User: The target is a glyoxalase-like domain-containing protein from an Alphaproteobacteria bacterium.

Target sequence: MTTLPAIWLDHINLPARDPERLCAWYATKLGLRAQDNIAYAPGITIAFSRGEPLPAGNLLHFGLRAESRSAVETWAQHFGVGIAFDEAAYFSARITDPEGNLFEIYWDKR

Starting antibody Fv, each chain numbered sequentially: VH: QVQLVQSGAEVKKPGSSVKVSCKASGGIDSKHSISWVRQAPGQGLEWMGGILLFRDLTNYAQKFQGRVTITADESTSTAYMELSSLRSEDTAVYYCARENLEIFGFDFWGQGTLVTVSS VL: DIVMTQSPDSLAVSLGERATINCKSSQSLLFEVQGKDALAWYQQKPGQPPKLLIYWASDRASGVPDRFSGSGSGTDFTLTISSLQAEDVAVYYCQQGYKPPLTFGQGTKVEIK

Modelled complex:
């Protein structure tokens, strides 16, 4: 039997016309340390490279899990957005960054 | 138990390079980074640079940019700091220190390595 | 770069009296999401590496006596030793962990008067 070595999600990289400014936005809004176009804290690493954003209407996004429904509400208020999905077992806010990238802050029943 | 053990003292001539090792036992993962901090005789602490092991991401203080290289070997849990073009004012004790990224504080320090630069 | 400035450079305090060390950063060290300042204090005795005393401006590290306390926020921070003991003779450093390059204050030497 052959076993493969473990892998895990380490980071995501976002294209940005202004990667320095976008990195600072994420670092400020999410409370991350920023260095060399990387915004990071334990469990979250977002890198930024100079390039064009994906076309409007694309489905690409990433999710950041919050510990509860009330945590999702607090984050939604912080970003000035409403709740995008409000269901008994799934609760989320969707955020668009200044360059049009989509992410969500969510909670689900586990 | 976390322990940082550094290589021994060195005597170097001006213009040469020095490479100091720091072997970490226990407790180094994605929540930690290794920094190098030096202290000239009778002087304060001076951060030189650091490395985030989980990304091989380095940052250097501007004063040392171009002269310092920080690397790590995860298989041996060892970080290295190499300082080139040594001058007499580089005479100092060089510390490695582990930063706990959950608190942004250096919670464990190596014993220090004296590097003496003299002709 | 964030400049860290301590005051005084040295102080002499009688045994059992209060010692107060100030630290000022050239910009805010506050992580708004955490509601905490990335400010640490270290003690260094002669011939020894520094030892972490305080992190997040006011949280004591494990094993640090409760006579050591940190306070302040934003750009102005204070380390207080409420009742100076003989073993507290050392140099004390503040350090910002907000963003690289990480920087230390110049140090404050505490002596017994």
């Amino acid at each position: 039997m052959t076993t493969l070595p473990a892998i895990w999600l380490d980071h995501i990289n976002l294209p940005a016309r202004d990667p320095e400014r976008l990195c600072a936005w994420y670092a400020t809004k999410l409370g991350l340390r920023a260095q060399d176009n990387i915004a990071y804290a334990p469990g979250i690493t977002i890198a930024f490279s100079r390039g064009e954003p994906l076309p409007a209407g694309n489905l690409l996004h990433f999710g950041l899990r919050a510990e509860s429904r009330s945590a999702v509400e607090t984050w939604a208020q912080h970003f000035g957005v409403g709740i995008a999905f409000d269901e008994a077992a799934y609760f989320s806010a969707r955020i668009t960054d200044p360059e049009g990238n989509l992410f969500e802050i969510y909670w689900d029943k586990r | 138990q976390v322990q940082l053990v550094q290589s021994g003292a060195e005597v170097k001539k001006p213009g040469s390079s020095v490479k100091v090792s720091c072997k970490a036992s226990g407790g180094i993962d994605s929540k930690h980074s290794i920094s190098w901090v030096r202290q000239a005789p009778g002087q304060g602490l001076e951060w030189m640079g650091g490395i985030l092991l989980f990304r091989d991401l380095t940052n250097y203080a501007q004063k040392f940019q171009g002269r310092v290289t920080i690397t790590a070997d995860e298989s041996t849990s060892t970080a290295y700091m190499e300082l080139s073009s040594l001058r007499s004012e580089d005479t100092a004790v060089y510390y490695c220190a582990r930063e706990n990224l959950e608190i942004f504080g250096f919670d464990f320090w190596g014993q220090g390595t004296l590097v003496t630069v003299s002709s | 770069d964030i400049v860290m400035t301590q005051s005084p450079d040295s102080l002499a305090v009688s045994l059992g009296e209060r010692a107060t060390i100030n630290c000022k950063s050239s910009q805010s060290l506050l992580f708004e999401v955490q509601g905490k300042d990335a400010l640490a204090w270290y003690q260094q005795k002669p011939g020894q590496p520094p030892k972490l005393l305080i992190y997040w401006a006011s949280d004591r590290a494990s094993g640090v006596p409760d006579r050591f306390s940190g306070s302040g926020s934003g750009t102005d921070f204070t380390l207080t030793i409420s009742s100076l003991q003989a073993e507290d003779v050392a140099v004390y450093y503040c350090q910002q962990g907000y963003k690289p390059p990480l920087t230390f204050g110049q140090g404050t030497k505490v002596e017994i008067k």

Reply: All structures and binding outcomes here are predictions, with no experimental measurements behind them.

User: Would heavy R55→F disrupt binding?

Reply: Yes, predicted binding suffers. In CDR-H2, R55 forms a salt bridge with target D10 and a hydrogen bond to target H11. Phenylalanine can make neither, which may explain the drop, though the variant has no reliable pose.

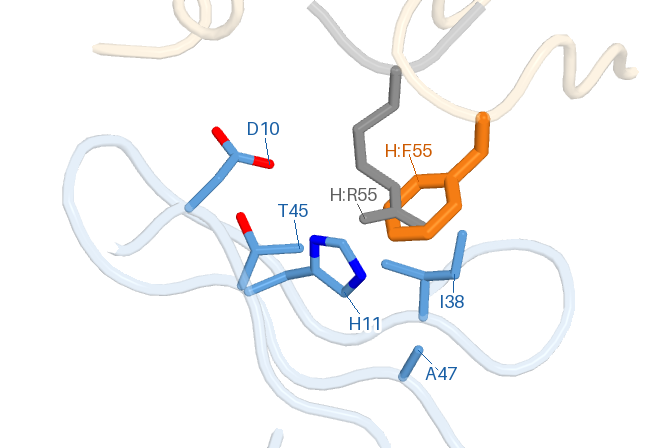
Heavy R55→F near target D10 and H11, with the old side chain gray, the new one orange and target residues blue. Here and below, any dashes link polar atoms that lie close in one sampled model; some don't hold up in repeat predictions, and the text doesn't count them.

User: Would heavy R55→Y/light F31→E be a step backward?

Reply: Yes, modelled binding worsens. Tyrosine lacks the charge to pair with target D10, and glutamate puts a charge where the CDR-L1 phenylalanine rests against target G31. With the pose uncertain, either could be responsible.

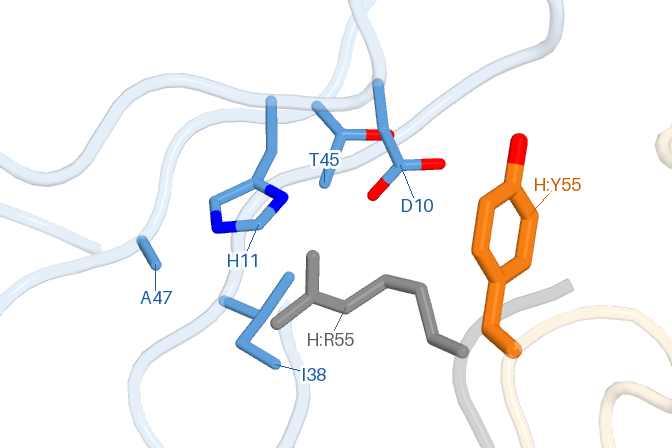
Heavy R55→Y, laid onto the earlier pose, near target D10 and H11.

User: How does heavy R55→K/heavy F104→P rank against the best design so far?

Reply: Below it in predicted binding, with no dependable pose. Lysine keeps the charge but has a shorter reach. Proline removes the CDR-H3 ring lying against target R33 and constrains the backbone. Their effects cannot be separated.

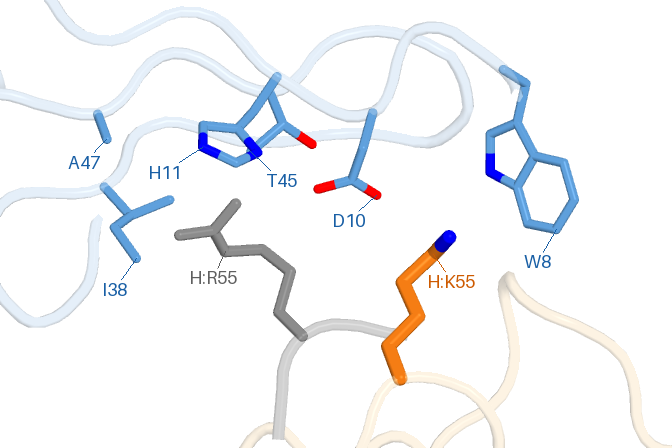
Heavy R55→K, laid onto the earlier pose, near target W8, D10 and H11.

User: Does heavy L101→S/light G97→S improve affinity?

Reply: No, predicted affinity is poorer. L101 in CDR-H3 only grazes target R33 and P42, while G97 in CDR-L3 hydrogen-bonds to target R33 through its backbone. Lost hydrophobic bulk or crowding at the glycine could matter, but the pose is unresolved.

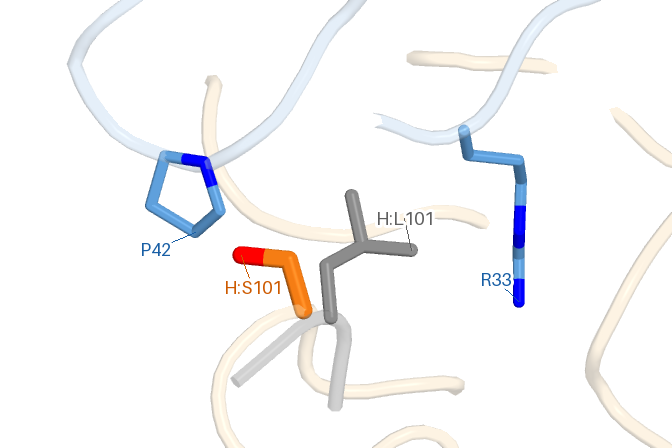
Heavy L101→S, laid onto the earlier pose, near target R33 and P42.

User: Give me a call on heavy L101→F/light V33→I: keep, cut or indifferent?

Reply: Cut; computed binding worsens. V33 in CDR-L1 nestles against target L30, G31 and W75. Both mutations enlarge a hydrophobic side chain, so crowding is conceivable, but there is no trustworthy pose to check.

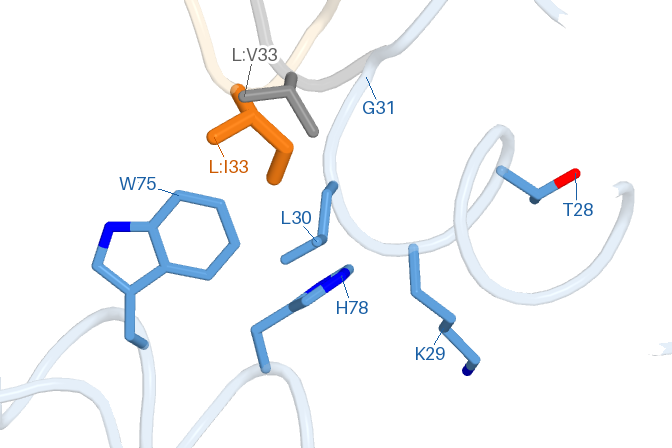
Light V33→I near target L30, G31 and W75.

User: Does light V33→Y bind more tightly or more loosely?

Reply: More loosely, by prediction. The pose is uncertain, but this lone mutation suggests that the spot beside target L30 and W75 suits a compact valine better than a large ring with a hydroxyl.

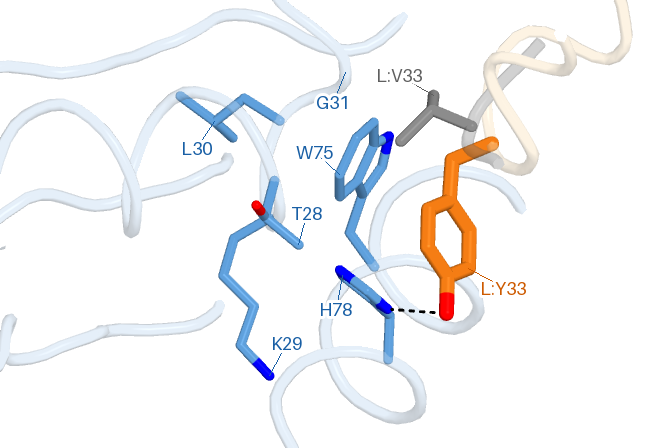
Light V33→Y near target L30, G31 and W75.

User: Would light F31→Y/light Y98→L disrupt binding?

Reply: Yes, binding is expected to weaken. One mutation adds a hydroxyl to the ring touching target G31, and the other replaces a CDR-L3 tyrosine that brushes target R33. No firm pose emerges, and the old contacts do not explain the loss.

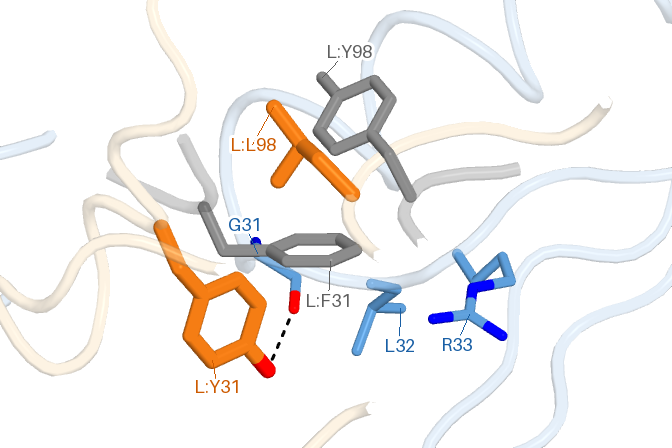
Light F31→Y/light Y98→L near target G31, L32 and R33.

User: Would heavy T58→S be a step backward?

Reply: No, in the model it is more like standing still. T58 in CDR-H2 makes a backbone hydrogen bond to target Q35, whereas serine only skims target Q35 and D36. That bond seems to matter little. The starting design remains the best so far.

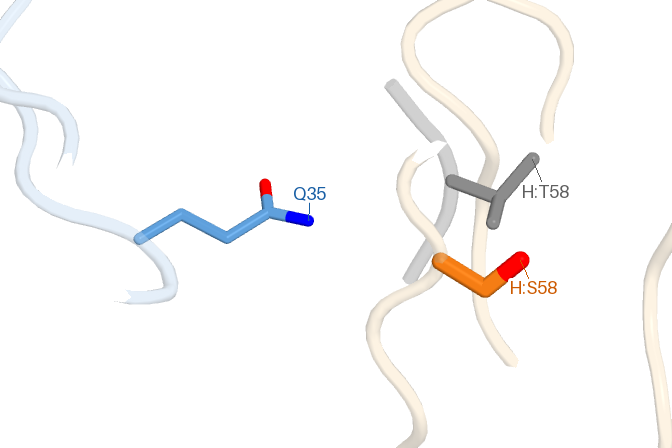
Heavy T58→S beside target Q35.

User: Where does heavy R55→F/light K99→Q rank?

Reply: About level with the best design so far in predicted binding. F55 gives up the bonds to target D10 and H11 and settles against target I38 and T45. In CDR-L3, K99 hardly reaches target R33, but glutamine lies against it and hydrogen-bonds to the backbone of target L32 and A34.

Since R55→F alone does worse, the glutamine appears to compensate, making the salt bridge replaceable. Neither mutation is carried forward.

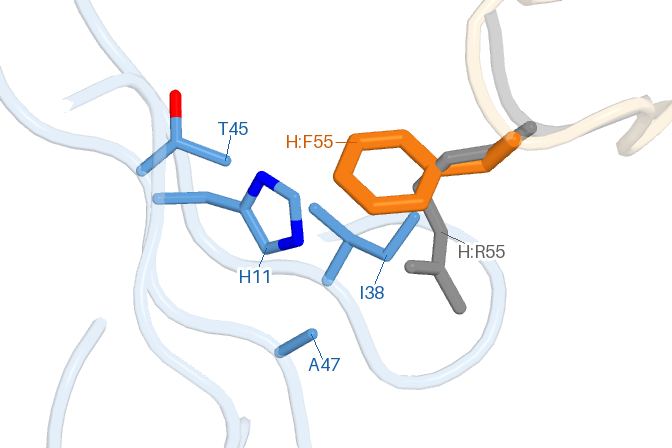
Heavy R55→F near target H11, I38 and T45, with the old binder laid onto the new pose.

User: Does heavy L57→I/light Q34→I improve affinity?

Reply: Yes, computed affinity is better. In CDR-H2, I57 keeps leucine's contacts with target Q35, D36 and I38. In CDR-L1, I34 trades a hydrogen bond to the target G31 backbone for nonpolar contact with target P42, while light V33 loses touch with target W75. Covering the proline may help, although neither mutation is tested alone. Both are kept.

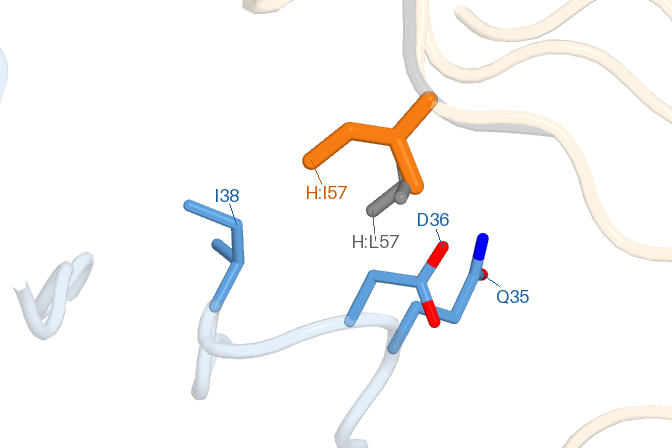
Heavy L57→I near target Q35, D36 and I38, with the old binder laid onto the new pose.

User: Keep, cut or indifferent on light F31→I/light E32→L?

Reply: Keep both; predicted binding improves. F31 now lies against target G31, L32 and R33, while isoleucine only brushes target G31 and A41. Next door in CDR-L1, leucine turns glutamate's faint contact with target L30, G31 and W75 into close packing. That nonpolar patch plausibly prefers leucine to a charge, but the gain belongs to the pair.

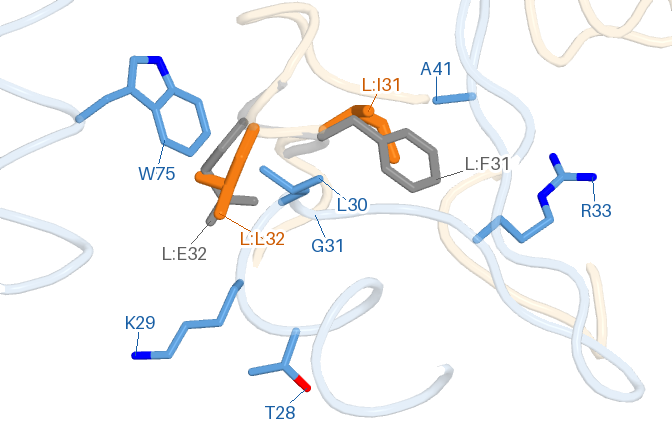
Light F31→I/light E32→L near target L30, G31, R33 and W75.

User: Is binding tighter or looser with heavy L52→T/light G97→R?

Reply: Much looser, as modelled, and no credible pose is found. Threonine shortens the CDR-H2 side chain that meets target Y40. Arginine brings bulk and positive charge to where glycine's backbone bonds with target R33, itself positive. Either could do the damage.

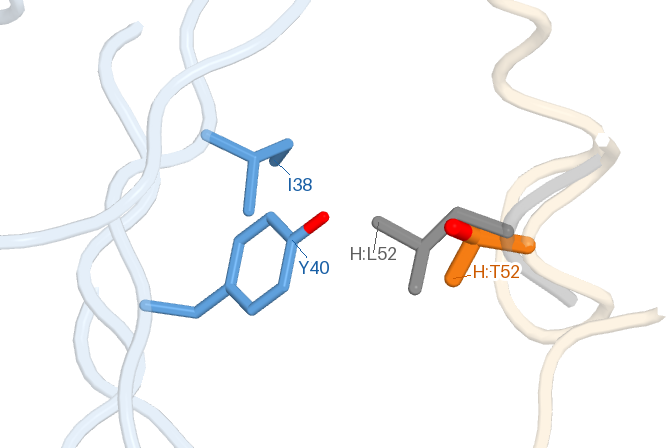
Heavy L52→T, laid onto the earlier pose, near target I38 and Y40.

User: Would heavy L101→F on its own disrupt binding?

Reply: Yes, it is predicted to weaken binding. Leucine sits lightly against target R33, Y40 and P42. Phenylalanine presses against target Y40, but heavy L52 loses its own contact there, so the ring may simply displace a useful neighbour.

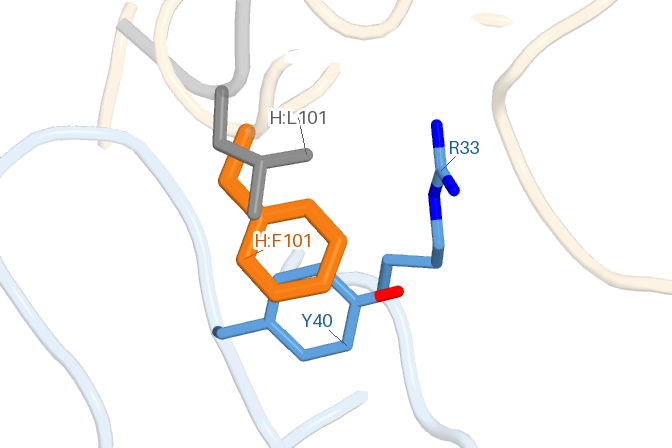
Heavy L101→F near target R33 and Y40.

User: Would heavy L101→S alone be a step backward?

Reply: Yes, computed binding declines. Serine retains only a glancing contact with target P42, and heavy E102 gains contact with that proline. With both a larger and a smaller replacement doing worse, leucine seems to fill this space well despite its light contacts.

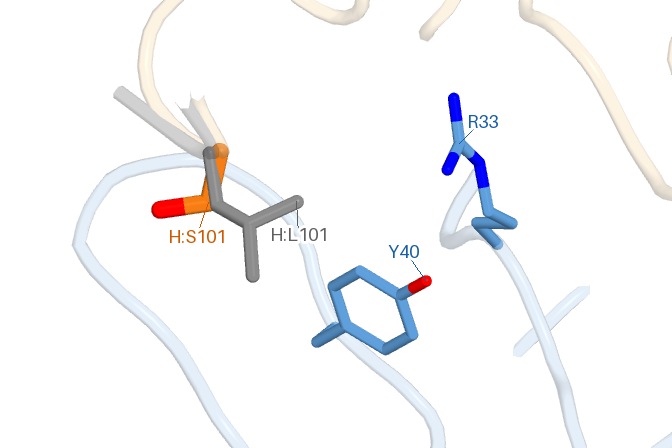
Heavy L101→S near target R33 and Y40.

User: How does light Y98→R rank against the best design so far?

Reply: Above it in predicted binding, so it is carried forward. Tyrosine only grazes target R33, whereas arginine hydrogen-bonds to the backbone of target L32. Its long, flexible donor side chain probably reaches a carbonyl that tyrosine does not and leucine could not bond with.

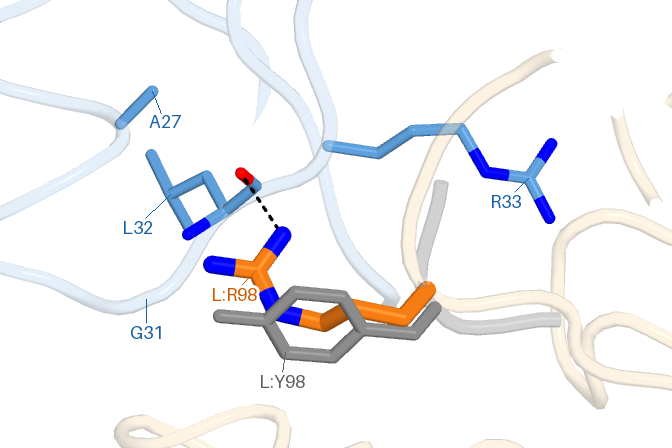
Light Y98→R near target A27, G31, L32 and R33.

User: Does heavy I57→K/light P100→F improve affinity?

Reply: Yes, the prediction is better affinity, and both are kept. K57 preserves contact with target D36 and I38, adding a salt bridge to target D36 and a backbone hydrogen bond to target Q35. In CDR-L3, F100 extends proline's contact with target R33 along the strand to A34 and Q35. Heavy N59 also gains contact with target Q35. Charge pairing and broader coverage could both contribute.

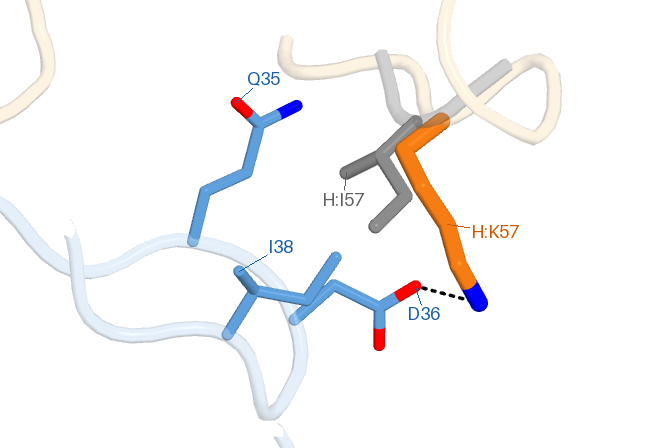
Heavy I57→K near target Q35, D36 and I38.

User: Which design is best overall?

Reply: This last variant, which has a confidently modelled interface and is predicted to bind far better than the start. It carries heavy L57→K and light F31→I/E32→L/Q34→I/Y98→R/P100→F.

Final sequences: VH: QVQLVQSGAEVKKPGSSVKVSCKASGGIDSKHSISWVRQAPGQGLEWMGGILLFRDKTNYAQKFQGRVTITADESTSTAYMELSSLRSEDTAVYYCARENLEIFGFDFWGQGTLVTVSS VL: DIVMTQSPDSLAVSLGERATINCKSSQSLLILVIGKDALAWYQQKPGQPPKLLIYWASDRASGVPDRFSGSGSGTDFTLTISSLQAEDVAVYYCQQGRKFPLTFGQGTKVEIK

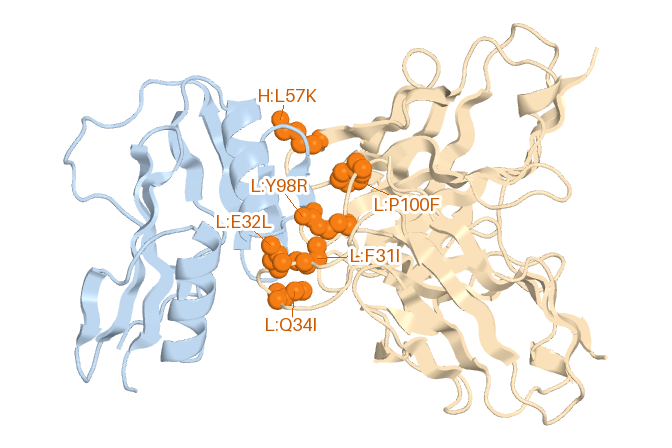
The final complex, with the target pale blue, the binder pale orange and side chains that differ from the start as orange spheres.

User: What does this target want from a binder?

Reply: The predictions favor close coverage of the target strand from R33 to Q35. Target R33 takes a salt bridge from heavy E99, a backbone hydrogen bond from light G97, and aromatic contact from heavy F104 and light F100. Heavy L52 and N59 meet target Q35. Nearby, positive heavy K57 pairs with target D36, and heavy F54 covers target I38.

They also favor aliphatic side chains in CDR-L1: light L32 and V33 around target L30, with V33 again reaching target W75, and light I34 joining light W56 at target P42. A long donor, light R98, bonds to the backbone of target A27 and L32.

The mutations to avoid are tyrosine at light 33, phenylalanine or serine at heavy 101, and phenylalanine at heavy 55 without compensation. Replacing light G97, heavy L52 or heavy F104 also looks risky, though that evidence comes only from paired mutations.